# Minibinder variants against a bacterial MaoC family dehydratase

Target sequence: MKHTLQVGDKATLRKAFTASEVELFAQISGDDNPLHMNQEFAEKTPFGQPIVHGLLVASLFSGLLGGKFPGHGTIYLGQNISFKAPVFLNETVEASVEIIKIREDKPIITLRTLCVKDDGTIAIEGEAVVKVT

Starting binder sequence: DDDPNVLEVTVRLDNGEEMPVRIRLENDAQAFYAVGNFVARMLRHGVPPEEAARLAAEVRARLAEALRERRRRQ

Predicted complex (target, then binder):
Amino acid sequence: MKHTLQVGDKATLRKAFTASEVELFAQISGDDNPLHMNQEFAEKTPFGQPIVHGLLVASLFSGLLGGKFPGHGTIYLGQNISFKAPVFLNETVEASVEIIKIREDKPIITLRTLCVKDDGTIAIEGEAVVKVT
Amino acid sequence: DDDPNVLEVTVRLDNGEEMPVRIRLENDAQAFYAVGNFVARMLRHGVPPEEAARLAAEVRARLAEALRERRRRQ
Repeated sequence: MKHTLQVGDKATLRKAFTASEVELFAQISGDDNPLHMNQEFAEKTPFGQPIVHGLLVASLFSGLLGGKFPGHGTIYLGQNISFKAPVFLNETVEASVEIIKIREDKPIITLRTLCVKDDGTIAIEGEAVVKVT
Repeated sequence: DDDPNVLEVTVRLDNGEEMPVRIRLENDAQAFYAVGNFVARMLRHGVPPEEAARLAAEVRARLAEALRERRRRQ
């Protein structure tokens, strides 16, 4: 059955990224910046310890959209992203997607995408555009 | 005031501006993550990276002392 979509419909996912997952993303993406994996290098940056790739954190929106809500069959058409705060290894974040606009003429929706840390800090904010089935 | 679960620090930038940072102390890892949030605030505010690194190190040192003092009291 097709689901009925409404503005305000929302899904969330909680995740903490391990060093092994960051290593895997570096291999897949080619982003081997030592900021993400090398303790000694990261200690010299203002952050003081390795941070998770911003795009790896943002990949949680893809998992939500394609796997949970709207789910299987969803086609990712566009995304804007602002990186507001670092996410550290083993730090829990909550990713969320929420419908903010539904086109009447096509099965295309716009969702607000947020990644929030446990202290309420926004790590990532932006908007996704997807085609639903 | 003197909440034993909170470190409050006012950081003075090289240009004379002040930026407050408030860090909860109940979880050591979360407390150090919060310094990272403050670093992001400084960089977004236009603080040069070298200055941000120095100021962040000062906050981390004060945090480590606060965490030691909290542990001693328990």

All structures and effects on binding described here were computed by a prediction model, not measured in a laboratory.

## Gly36 to Tyr

Following the mutation of binder Gly36 to Tyr, the complex was predicted to be less stable than with the starting design, the initial baseline. Gly36, in helix 1, had grazed target Phe47, Pro86 and Phe88. The variant could not be placed reliably on the target, suggesting too little room for a ring.

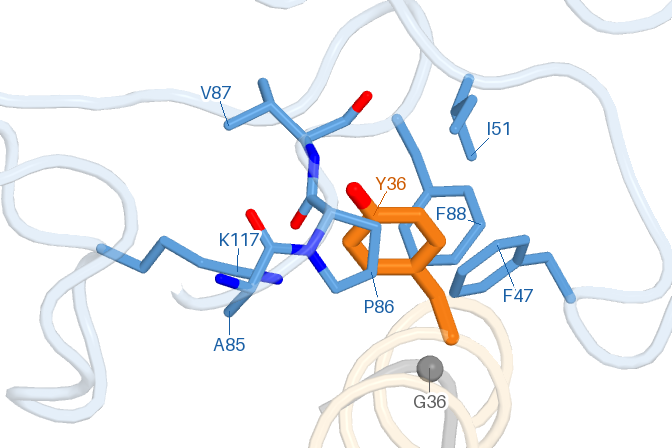
Gly36 to Tyr overlaid on the baseline pose, with the old residue gray, the new orange, and target residues including Phe47, Pro86 and Phe88 blue. These views use one predicted model apiece and draw its polar contacts as dashes; the text goes by what most predictions agree on, which may be fewer bonds.

## Tyr33 to Ala

Introducing Tyr33 to Ala into helix 1 left predicted affinity about unchanged, and the baseline stayed. Alanine still rested against target Phe88 and Glu91. Binder Asn37 lost its hold on target Asp119 and Thr121, but new contacts from binder Ala29 and Gln30 around target Asn90 and Thr92 may have compensated.

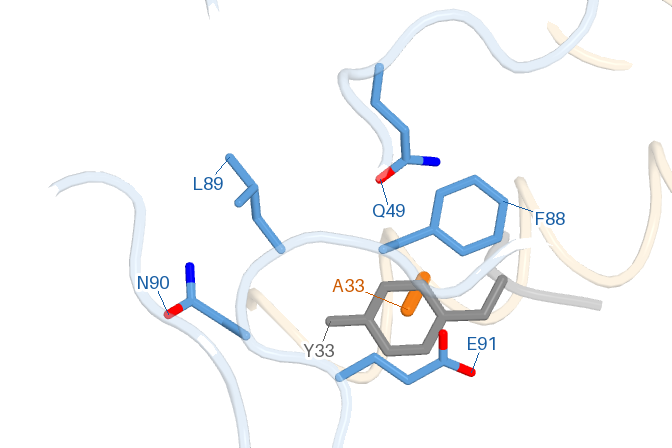
Tyr33 to Ala, with target Phe88, Asn90 and Glu91.

## Tyr33 to Leu

The expected effect of Tyr33 to Leu on affinity was detrimental. Tyrosine's packing against target Phe88 and Glu91 gave way to an uncertain binding mode. Since alanine had been tolerated, leucine's branched shape was a likelier cause than the missing ring alone.

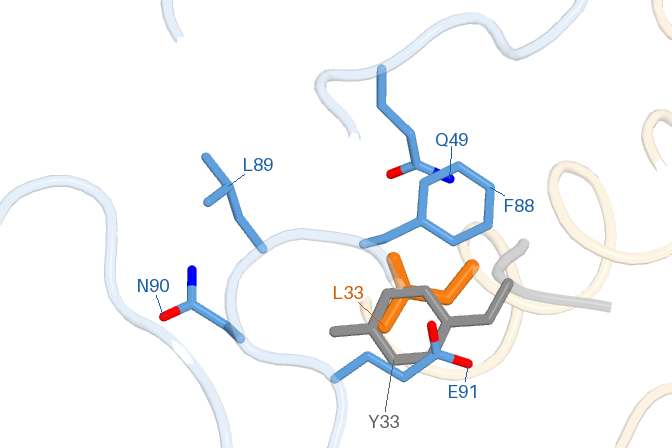
Tyr33 to Leu, with target Phe88, Leu89 and Glu91.

## Tyr33 to Lys

For the Tyr33 to Lys variant, modelled binding showed a loss relative to the baseline. Lysine might in principle have paired with target Glu91, but no dependable complex emerged. A flexible, charged chain may have been a poor neighbour for target Phe88.

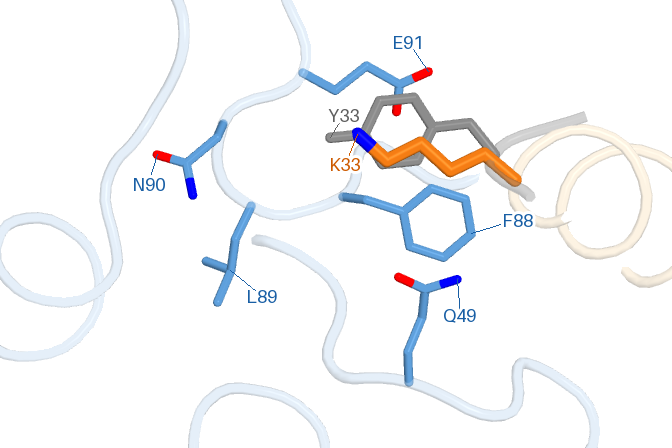
Tyr33 to Lys, with target Gln49, Phe88 and Glu91.

## Asn37 to Tyr

Following Asn37 to Tyr in helix 1, the computed complex was less stable. The small amide had hydrogen-bonded to target Lys117, Asp119 and Thr121. With tyrosine the binder's placement became uncertain, perhaps because the ring could not fit this polar patch.

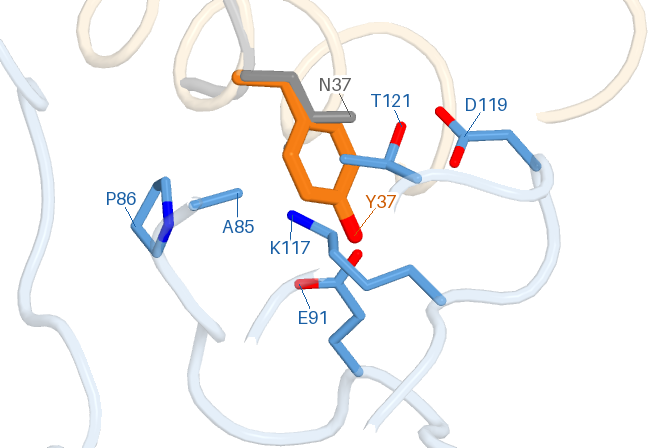
Asn37 to Tyr overlaid on the baseline pose, with target Lys117, Asp119 and Thr121.

## Gly36 to Phe

Introducing Gly36 to Phe into the binder decreased its predicted affinity. Glycine's light contact with target Phe47, Pro86 and Phe88 again gave way to an unresolved arrangement. Phenylalanine lacks tyrosine's hydroxyl, so bulk seemed the shared problem.

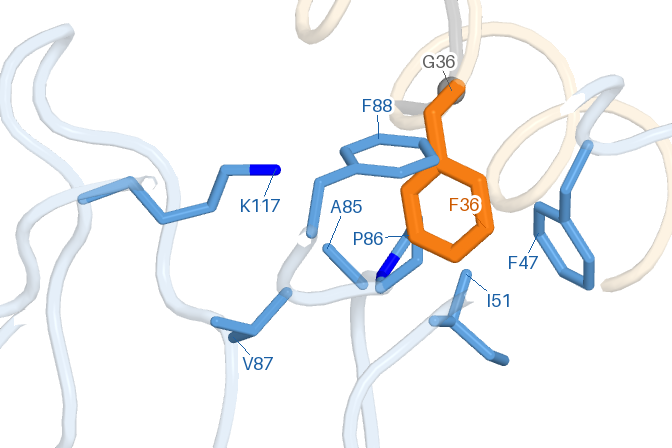
Gly36 to Phe overlaid on the baseline pose, with target Phe47, Pro86 and Phe88.

## Leu67 to Glu

The computed effect of Leu67 to Glu on affinity was unfavorable. This helix 2 leucine had no consistent contact with the target, yet the variant could not be docked convincingly. The contacts did not explain the loss; an effect on the binder's own fold was possible.

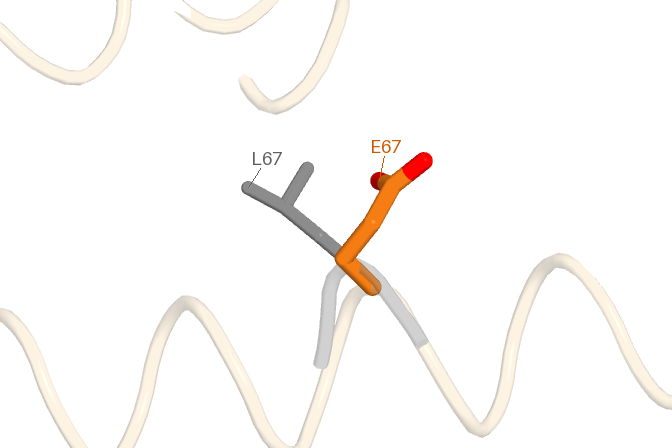
Leu67 to Glu overlaid on the baseline pose, with no target residue near enough to draw.

## Val39 to Gly

For the Val39 to Gly variant, predicted binding showed a large gain, making it the new baseline. Valine, in helix 1, had pressed against target Pro46 and Phe47, whereas glycine only brushed Pro46. Binder Ala40 now met target Phe47 and Pro86, and binder Tyr33 reached target Gln49, although binder Asn37 let go of target Asp119 and Thr121. Removing the side chain probably allowed the helix to settle against the target's loops.

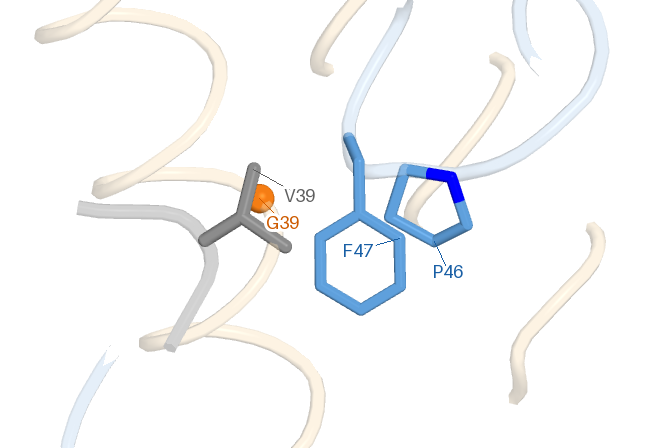
Val39 to Gly, with target Pro46 and Phe47.

## Phe32 to Arg

Following Phe32 to Arg in helix 1, the modelled complex was more stable, and the mutation was kept. Phenylalanine had only skimmed target Gln49, while arginine made a backbone hydrogen bond to it. Binder Asn37 also regained its bond to target Asp119. Because a backbone bond needs no particular side chain, arginine's contribution may have been indirect.

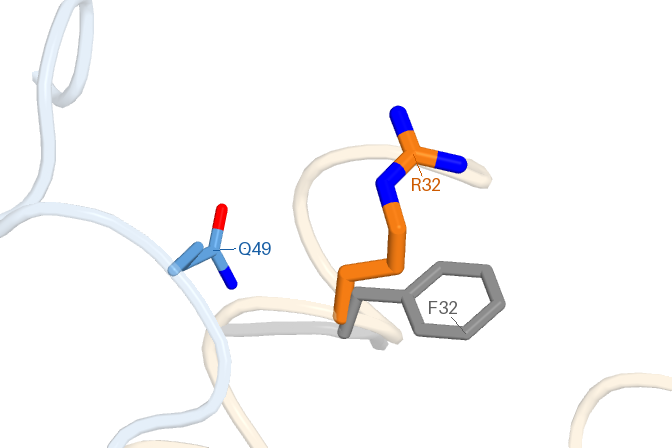
Phe32 to Arg, with target Gln49.

## Pro49 to Trp

Introducing Pro49 to Trp into helix 2 increased predicted affinity, and this variant became the baseline. Proline had scarcely reached target Pro46, but tryptophan lay across target Thr45, Pro46 and Phe47. Its broad ring probably buried loop surface that proline had left exposed.

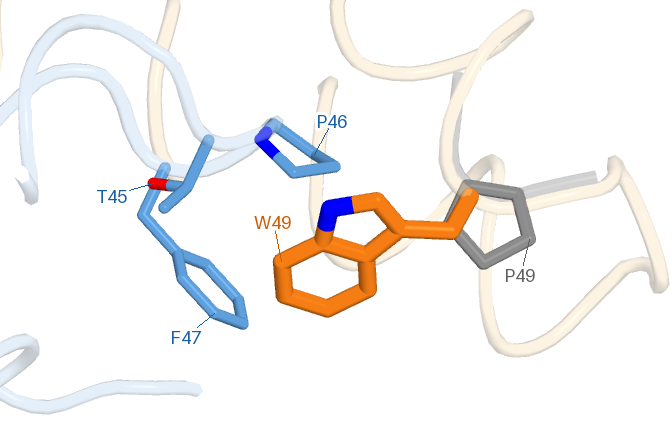
Pro49 to Trp, with target Thr45, Pro46 and Phe47.

## Gly39 to Leu

The expected effect of Gly39 to Leu on affinity was strongly detrimental. Glycine had sat lightly against target Pro46, and with leucine no trustworthy placement was found. The added bulk plausibly held helix 1 away from the loop.

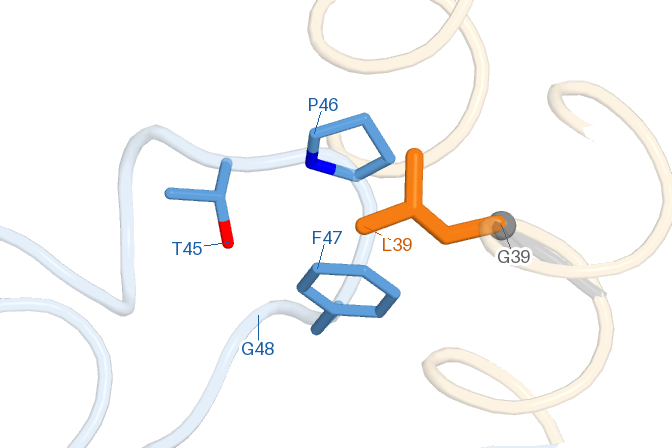
Gly39 to Leu overlaid on the baseline pose, with target Thr45 through Gly48.

## Ala52 to Met

For the Ala52 to Met variant, computed binding fell far below the baseline. The alanine's methyl group, on helix 2, had nestled against target Pro46. Methionine left the binding mode undefined, consistent with a space too shallow for a long side chain.

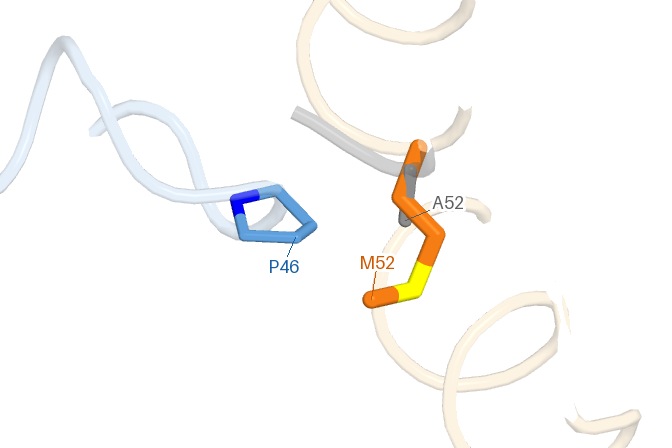
Ala52 to Met, with target Pro46.

## Ala53 to Asp

Following Ala53 to Asp in helix 2, the complex was predicted to be less stable. Aspartate kept alanine's contacts with target Thr45 and Pro46 and added a hydrogen bond to the Thr45 backbone. The cost of stripping water from a carboxylate may have outweighed that bond.

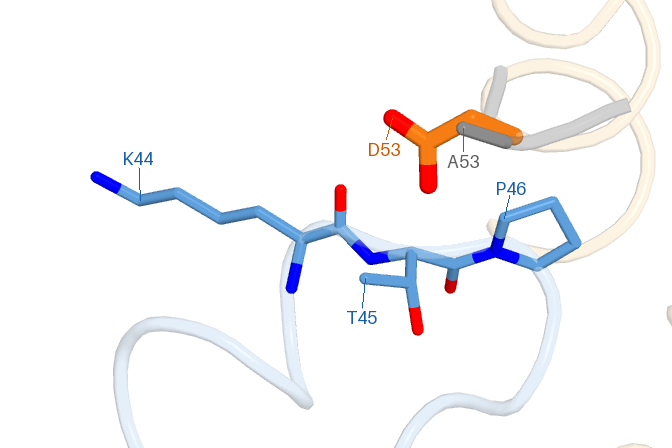
Ala53 to Asp, with target Lys44, Thr45 and Pro46.

## Gly36 to Lys

Introducing Gly36 to Lys into the binder sharply decreased its modelled affinity. Glycine had lain close to target Pro46, Phe47, Pro86 and Phe88, whereas lysine leaned on Gln49 and Phe88. Binder Arg32 lost its bond to target Gln49, and binder Tyr33 parted from target Phe88 and Leu89. New hydrogen bonds elsewhere, to target Glu91 and the Lys84 backbone, did not compensate. Lysine apparently found room at its neighbours' expense.

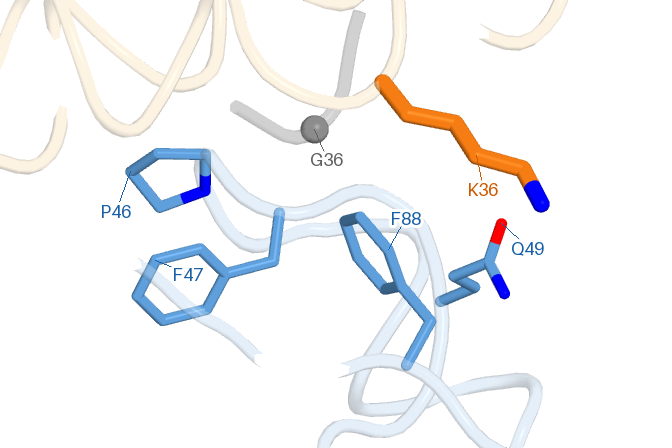
Gly36 to Lys, with target Pro46, Phe47, Gln49 and Phe88.

## Arg32 to Glu

The predicted effect of Arg32 to Glu on affinity was harmful. The backbone bond to target Gln49 survived, while binder Arg60 moved its hydrogen bond from the backbone of target Glu43 to that of Phe47. Charge reversal may have mattered, but the contacts offered no clear explanation.

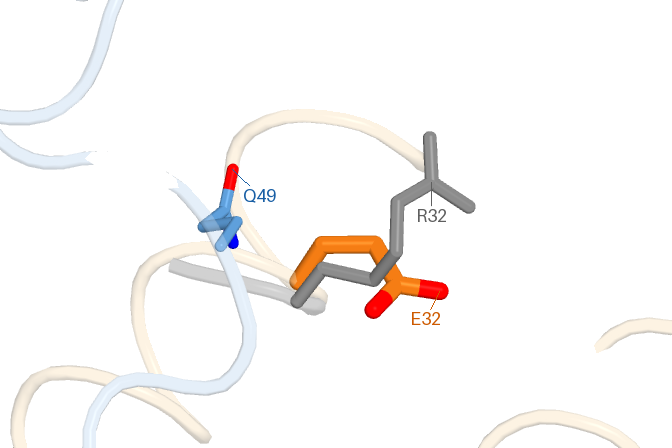
Arg32 to Glu, with target Gln49.

## Tyr33 to Ala, alongside Arg32, Gly39 and Trp49

For Tyr33 to Ala in this background, computed binding showed a loss relative to the baseline. Alanine still touched target Phe88 but gave up the packing with Glu91 and the hydrogen bond to the Leu89 backbone. Binder Arg32 also lost its bond to target Gln49. The starting design had neither bond, which may explain why the same mutation had been neutral there.

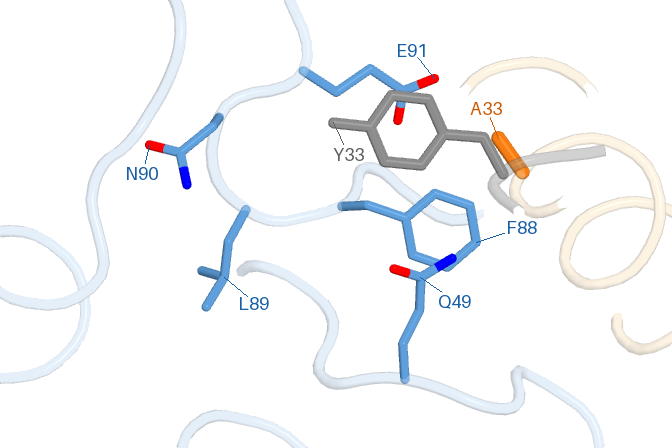
Tyr33 to Ala, with target Gln49, Phe88, Leu89 and Glu91.

## Ala52 to Ile

Following Ala52 to Ile, the modelled complex was far less stable. Alanine's fit against target Pro46 gave way to an unreliable placement. Branched isoleucine and flexible methionine both fared badly, pointing to size as the limit.

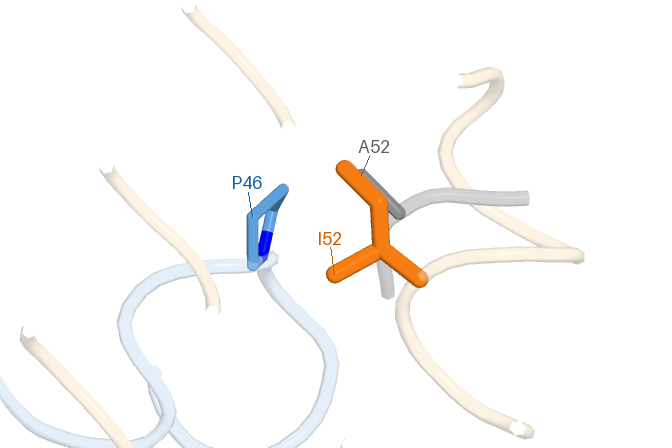
Ala52 to Ile, with target Pro46.

## Gly39 to Val

Introducing Gly39 to Val, which restored the starting residue, greatly decreased predicted affinity. Valine again contacted both target Pro46 and Phe47, and bonds from binder Asn37 to target Thr121 and from binder Arg60 to the Pro46 backbone returned. However, binder Arg32, Tyr33 and Ala40 lost their respective contacts with target Gln49, Leu89 and Phe47. Valine seemed to act as a wedge, fitting locally while displacing the helix.

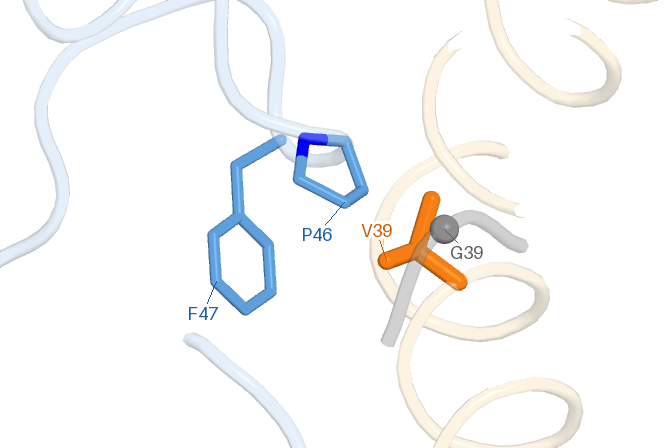
Gly39 to Val, with target Pro46 and Phe47.

## Final design: Phe32 to Arg, Val39 to Gly and Pro49 to Trp

The best design carried these three mutations. Its interface was modelled with confidence, and its predicted binding was far better than that of the starting design.

Final sequence: DDDPNVLEVTVRLDNGEEMPVRIRLENDAQARYAVGNFGARMLRHGVPWEEAARLAAEVRARLAEALRERRRRQ

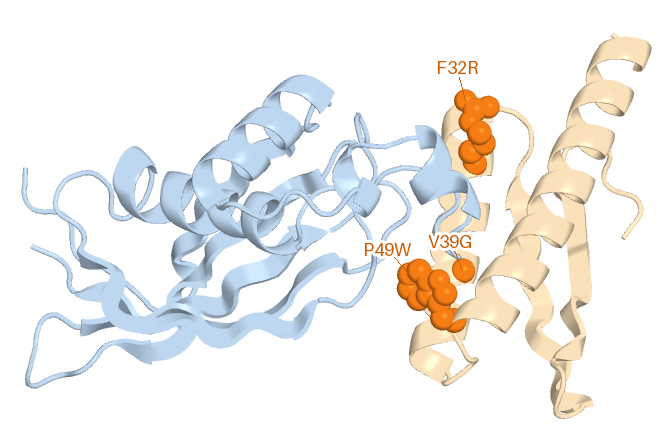
The whole final complex, with the target pale blue, the binder pale orange and the side chains that differ from the start as orange spheres.

The predictions favored a binder lying close against the target loops around Pro46, Phe47, Pro86 and Phe88. That called for glycine at binder positions 36 and 39 and alanine at 52 and 53. Added bulk helped at position 49, where tryptophan covered target Thr45 through Phe47. Arginine was preferred at 32, as was tyrosine at 33 once the three mutations were present.

Asparagine suited binder position 37, bonding to target Lys117 in the final complex. Binder Ala40, Leu43 and Ala56 supplied nonpolar packing, and binder Arg44 and Arg60 bonded to the backbones of target Phe83 and Glu43, though none of these five was varied.

The predictions disfavored larger side chains at binder positions 36, 39 and 52 above all. They also argued against the acidic residues tried at 32, 53 and 67, leucine or lysine at 33, and tyrosine at 37. Overall, they favored a close fit along the helices over extra contacts at a single position.